Designing a minibinder against L-threonylcarbamoyladenylate synthase

Our target is L-threonylcarbamoyladenylate synthase from unclassified Candidatus Gracilibacteria, possibly a single domain of it: MLKIIPTDTCYGLAGNLEKTDFERIYALKGRENTKRLAIIVRDFFMLGQVVKISPEQIQILKNYSFPFSVILPRNPEYNFPEFLKIDNYKYISVRIGEKCLKKEILENLNFPLFLTSANISGQSETMSFSEARNIFPEINGFDGGICDAKPSNIFSFGENNELIFVRKNYK

We start from this 64-residue minibinder: MSEEVFAILFEIARAFGFSLDVLREFITDEPESNKDEDMDDDDMVEIVIEFMEFLEAKKARRRR

This is the structural model for those sequences.
Amino acid sequence: MLKIIPTDTCYGLAGNLEKTDFERIYALKGRENTKRLAIIVRDFFMLGQVVKISPEQIQILKNYSFPFSVILPRNPEYNFPEFLKIDNYKYISVRIGEKCLKKEILENLNFPLFLTSANISGQSETMSFSEARNIFPEINGFDGGICDAKPSNIFSFGENNELIFVRKNYK
Amino acid sequence: MSEEVFAILFEIARAFGFSLDVLREFITDEPESNKDEDMDDDDMVEIVIEFMEFLEAKKARRRR
């Protein structure tokens, strides 16, 4: 079941890692099938289960102070649903719930989840629960007030764990 | 390919120990209809991932 959730940047649209929620997100947003969805994990422990990541990389992310999504290879040992073919989702863009969600939101969700912005593709992000609900009136969720920060940074790691920015909205 | 996309892919190639020539190979092997500068950030993420997968494949061949 899809949910509208407040984040550290804008309102998000979250879905279970199931084919029905996956397809519904694309249909509701009008999202191009060529664009994958990000995944949000609960915390750094779950991150280590879902992606291939080193202890040094975890430490770097723990110390990173800006909103971010990180591109990492999925862990082939993690039991992803079959419709997420490894050849199509070899890498994932990951957000970490304990860094980007308020505690009450974090405690009321089951992770991991698909995550994307709560807006029609090509339109502006939504900054309030009512704004997101106006666009997706059938989708329930959580009102966490105004979410009006700039979109997160997006980066990957180089071979020496340097950050390689795809998007750099923060410093 | 825009200057911004090129700069990002070049930085990735350098970070993984490849030269500029690898970028030319990637563009030739992966022809895309979406070559305009109207790419959004999701498009950027997709290209970056495709390039990283391409580099991994090349690196695997170099080692073995």

Every structure and binding outcome here is computed, and none is measured.

The first variant makes two replacements in the binder, E11→V and E46→L. E11, in helix 1, rests against the target's I164. E46, in helix 3, lies along target T34, K35 and R36, with a salt bridge to R36 and a hydrogen bond to its backbone. The pair is predicted to weaken binding. Valine only grazes I164, and leucine can make neither bond to R36, a likely part of the cost. We keep the starting design.

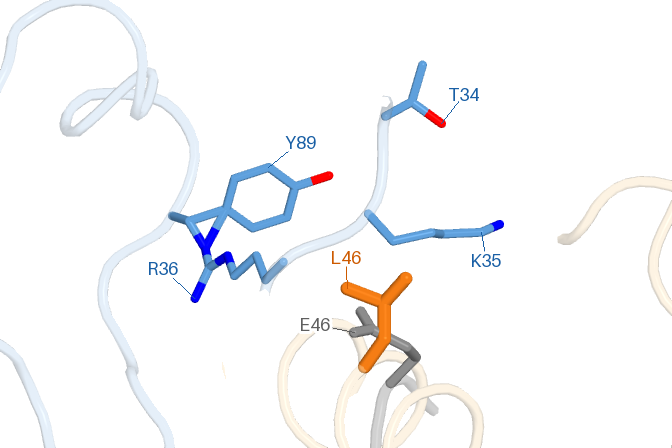
E46→L beside target T34, K35, R36 and Y89, with the old side chain gray, the new one orange and target residues blue. The close-ups each come from a single predicted structure, whose polar contacts are dashed; the text counts only contacts that most of the models share.

Next come F16→Y and M52→Y. F16, in helix 1, sits against target G158 and E159, and M52, in helix 3, against target Y91 and S156. Predicted binding is improved, making this the best design so far. Both tyrosines keep those contacts and hydrogen-bond to the backbone of target F157, and Y52 also bonds to S156. Tyrosine probably suits this surface because its ring packs while its hydroxyl finds a polar partner.

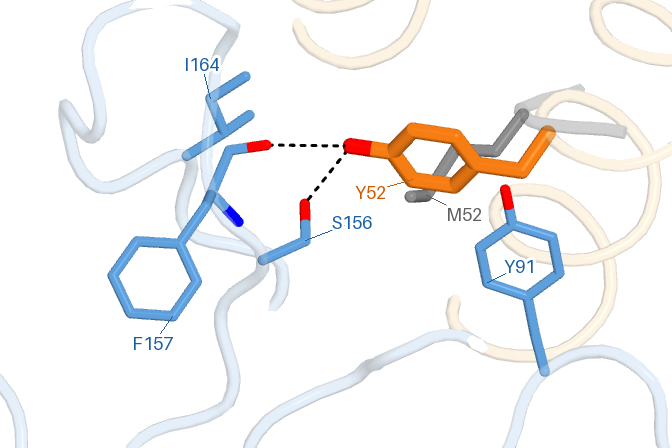
M52→Y with target Y91, S156, F157 and I164.

Now consider I12→M with I49→D. The binder's I12 contacts target I164, while I49 nestles among target R36, I71 and Y91. Predicted affinity falls sharply, and we keep both isoleucines. The calculation cannot place this variant reliably, so we have no new contacts to read. Putting a charge against I71 and Y91 is a plausible cause, though the methionine may contribute.

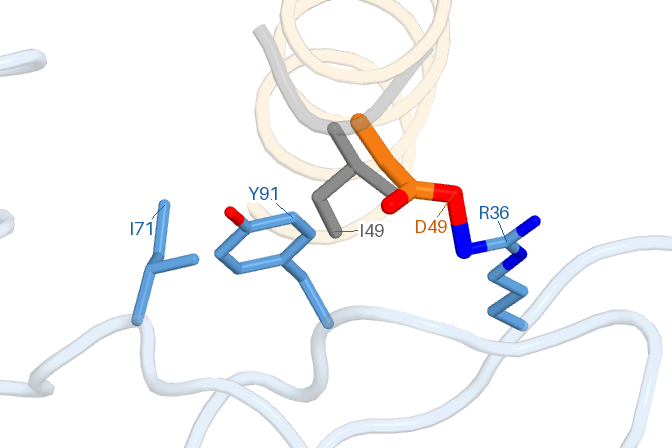
I49→D with target R36, I71 and Y91.

The next variant shortens two acids in helix 3, E46→D and E56→D. E46 touches target K35 and bonds to R36, and E56 lies against target Y91 and hydrogen-bonds to it. The calculation favors this pair, and we carry both forward. The aspartates preserve the bonds to R36 and Y91, while the binder's E50 gains a salt bridge to R36 and its V48 meets target I71. Shorter side chains may let the helix settle more snugly.

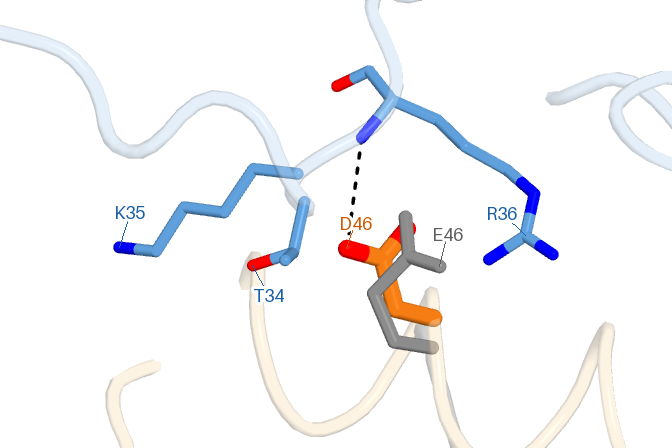
E46→D with target T34, K35 and R36.

We turn to D41→N and I49→T, both in helix 3. D41 forms a salt bridge with target R167, and I49 leans on target R36 and Y91. Together they are predicted to diminish binding greatly, so neither stays. N41 still touches R167, without the charge pairing. T49 contacts I71 and Y91 and hydrogen-bonds to R36, but that arginine loses its salt bridges to the binder's D46 and E50. A polar residue at 49 may both pack less well and divert the arginine.

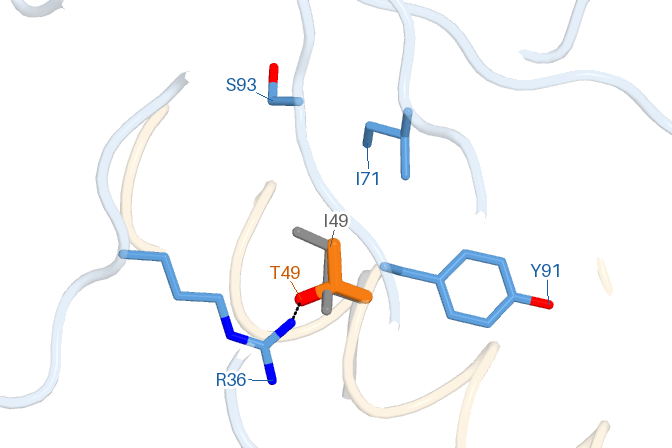
I49→T with target R36, I71, Y91 and S93.

What about Y16→R with Y52→M? Y16 lies over target G158 and E159 and bonds to the F157 backbone, while Y52 contacts target Y91 and bonds to S156. Predicted binding is reduced, and the tyrosines remain. R16 gives up the old contacts for a hydrogen bond to Y91. M52 touches I71, Y91 and S156, but has no hydroxyl to offer the serine. Losing the tyrosines' combination of packing and bonding probably matters, though we cannot divide the cost between them.

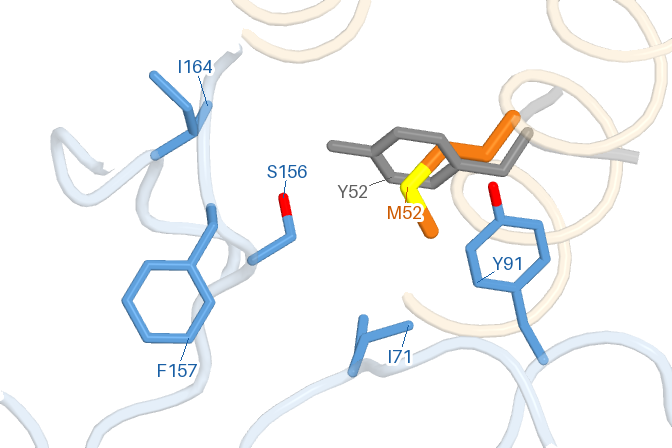
Y52→M with target I71, Y91, S156, F157 and I164.

Next we have E11→T and, in a loop of the binder, K35→F. E11 rests on target I164, and the binder's K35 only brushes target E32 and T34. Predicted binding is essentially unchanged, and the best design so far stands. Threonine keeps the I164 contact, and the phenylalanine finds no lasting partner. Position 11 apparently can do its job without a charge.

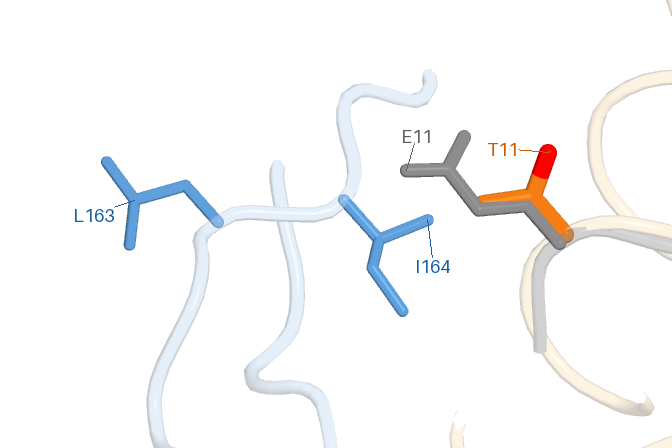
E11→T with target L163 and I164.

Then come I12→G and Y52→R. I12 sits against target I164, and Y52 against target Y91 and S156. This variant is strongly disfavored by the calculation and is set aside. Glycine all but loses I164, while arginine still touches Y91 and hydrogen-bonds to S156 and the F157 backbone. So those bonds are evidently not enough. The missing ring, the missing hydrophobic side chain and glycine's tendency to loosen a helix could all contribute.

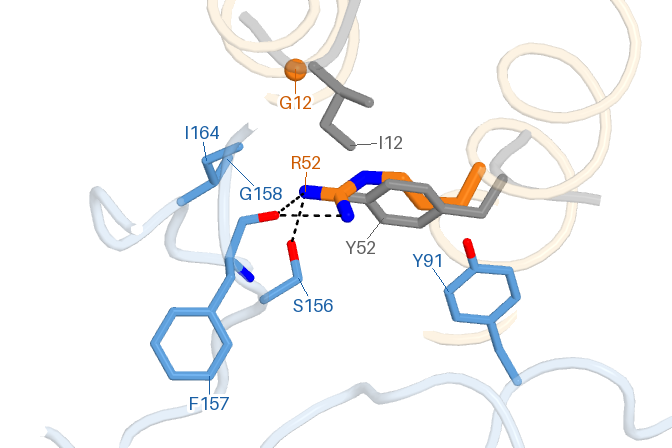
Y52→R and I12→G with target Y91, S156, F157, G158 and I164.

Now take D46→F with E53→D. Both binder acids form salt bridges with target R36; D46 also bonds to its backbone, and E53 reaches target K90 and Y91. Predicted affinity falls, and we discard the pair. F46 lies against T34 and R36 without bonding, D53 hardly reaches K90 and Y91, and the binder's E50 loses its salt bridge too. The likely trouble is that R36 is stripped of its polar partners.

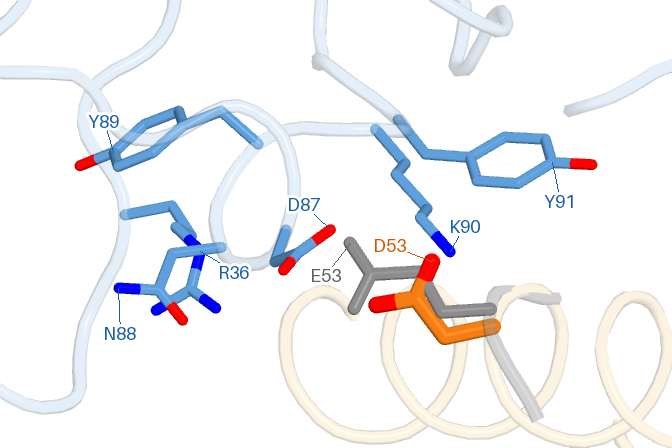
E53→D with target R36, D87, N88, Y89, K90 and Y91.

The following variant removes two charges with D41→A and D46→N. These aspartates pair with target R167 and R36, respectively. The calculation sees about the same binding, so we stay with the best design so far. Alanine still touches R167. Asparagine hydrogen-bonds to the R36 side chain and to the backbones of T34 and R36, although the binder's E50 loses its salt bridge. This suggests that hydrogen bonding can stand in for charge at 46, something leucine and phenylalanine cannot offer.

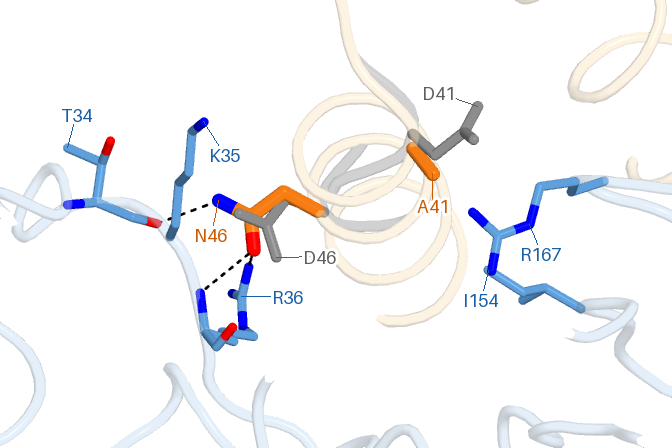
D46→N and D41→A with target T34, K35, R36, I154 and R167.

Let us look at A15→H with M44→L. A15, in helix 1, sits just within reach of target G158, E159, E162 and I164, and M44, in helix 3, contacts target V166. The replacements are predicted to weaken binding, and neither is kept. Histidine bonds to E162 and meets I164, while leucine only skims V166. Elsewhere, the binder's E11 loses I164, its D40 loses target K35, and its D41 approaches the like-charged target E125. Perhaps the bulkier residue at 15 nudges the binder out of position.

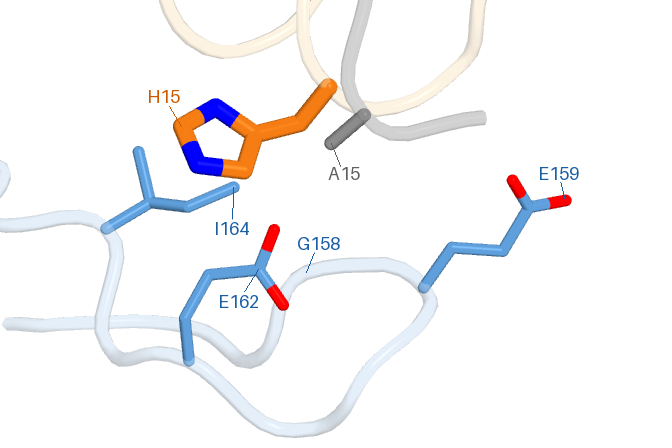
A15→H with target G158, E159, E162 and I164.

M44→L appears again, now with Y52→V. M44 touches target V166, and Y52 touches target Y91 and bonds to S156. Predicted binding is greatly reduced, so we drop both. Leucine keeps V166 this time, but valine retains only Y91. In helix 1, E11 and I12 lose target I164, and Y16 loses its bond to F157. A large residue at 52 may help seat both helices, although the leucine could share the blame.

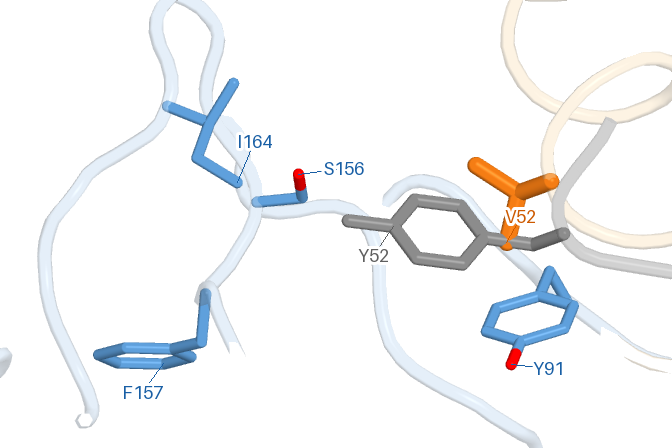
Y52→V with target Y91, S156, F157 and I164.

Next are E11→F and D56→L. E11 lies against target I164, and D56 contacts and hydrogen-bonds to target Y91. The calculation strongly disfavors the combination, and both acids stay. Phenylalanine makes little contact with I164, and leucine leaves Y91 for K90. The binder's E53 gains backbone hydrogen bonds to those last two residues, evidently without compensating. Losing the bond from 56 to Y91 is a plausible cost, though a poor fit at 11 may add to it.

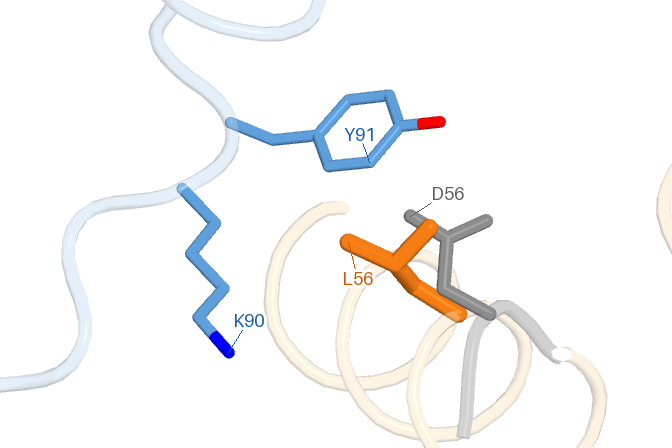
D56→L with target K90 and Y91.

Now we try E11→G with D41→E. The old residues touch target I164 and R167, respectively, the latter through a salt bridge. Predicted affinity falls, and the best design so far is retained. E41 preserves the salt bridge, whereas G11 scarcely touches I164. Glycine is the likelier culprit, since it removes packing and may destabilize helix 1.

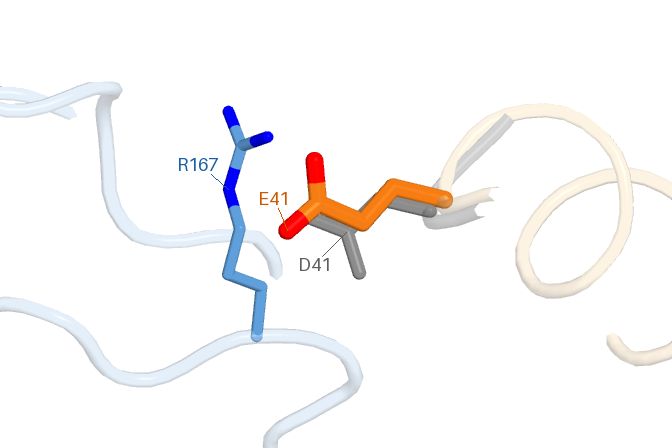
D41→E with target R167.

Consider Y16→S with D46→E. Y16 covers target G158 and E159 and bonds to the F157 backbone, while D46 bonds to target R36. Predicted binding holds about steady, and we adopt neither. Glutamate keeps the bonds to R36. Serine makes only faint contact with E159, but the binder's A15 gains a backbone hydrogen bond to that residue, which may compensate. So the ring at 16 looks dispensable here, and either acid can serve at 46.

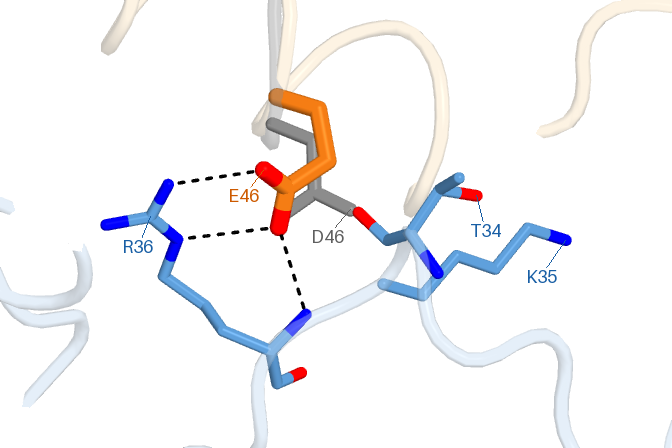
D46→E with target T34, K35 and R36.

Then we have A15→S and M44→K. A15 lightly touches target G158, E159, E162 and I164, and M44 rests on target V166. This pair is predicted to boost binding and becomes the best design so far. Serine hydrogen-bonds to E162 and the E159 backbone, and the neighboring Y16 gains a bond to the G158 backbone. Lysine hardly meets V166. The contacts point toward serine, which adds bonding with little bulk, but we never see either replacement alone.

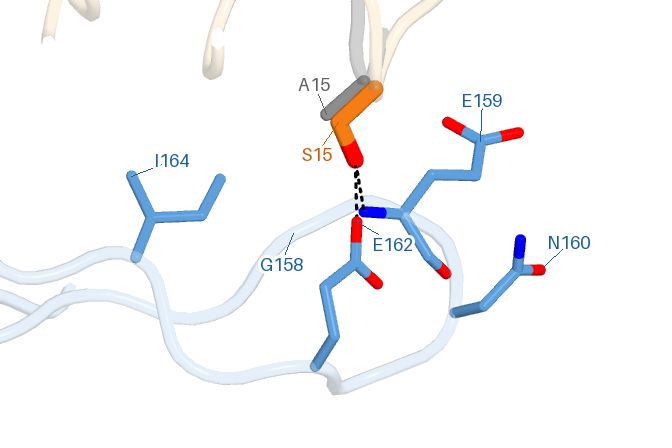
A15→S with target G158, E159, N160, E162 and I164.

We move to T28→A and D41→A. T28, in the binder's helix 2, has no lasting target contact, and D41 pairs with target R167. Predicted affinity stays about level, and neither is carried forward. A28 remains uninvolved, and A41 touches R167 without a salt bridge. That bridge seems to contribute little, which makes I49→T the likelier cause of the earlier loss with D41→N.

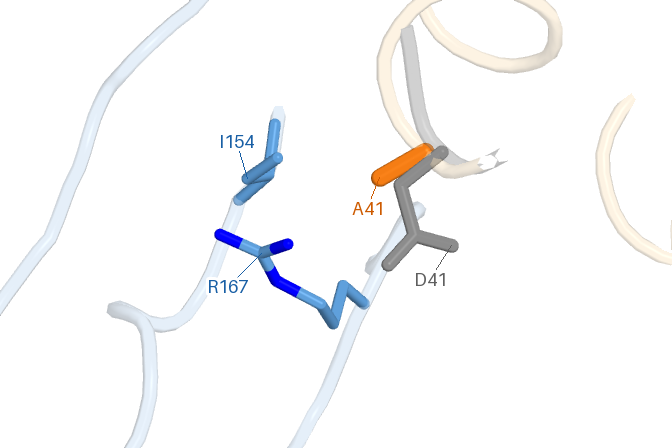
D41→A with target I154 and R167.

The best design overall carries A15→S, F16→Y, M44→K, E46→D, M52→Y and E56→D. Its interface is modelled with confidence, and its predicted binding is far better than that of the start. Here is its sequence: MSEEVFAILFEIARSYGFSLDVLREFITDEPESNKDEDMDDDDKVDIVIEFYEFLDAKKARRRR

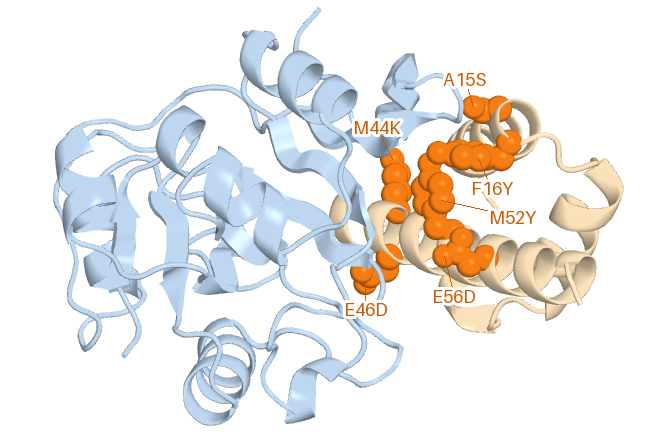
The final complex, with the target pale blue, the binder pale orange and side chains that differ from the start as orange spheres.

So what does this target want? Remembering that every replacement came with a partner, we can say the predictions favor a hydrophobic center with well-placed hydrogen bonds around it. In the binder's helix 3, that means isoleucine at 49 against target I71 and Y91, valines at 45 and 48 alongside, and tyrosine at 52 spanning target Y91 and S156. They favor an acid or asparagine at 46 to bond with target R36, a glutamate at 53 long enough to reach target K90 and Y91, and an acid at 56 to bond with Y91.

In helix 1, the predictions favor I8 and I12 against target V166 and I164, glutamate or threonine at 11, and a small hydrogen-bonding side chain at 15 for target E159 and E162. Tyrosine suits 16, though serine is tolerated, and the charge at 41 appears optional. The predictions caution against polar residues at 49, giving up the tyrosine at 52, hydrophobic residues at 46 or 56, and glycine at 11 or 12.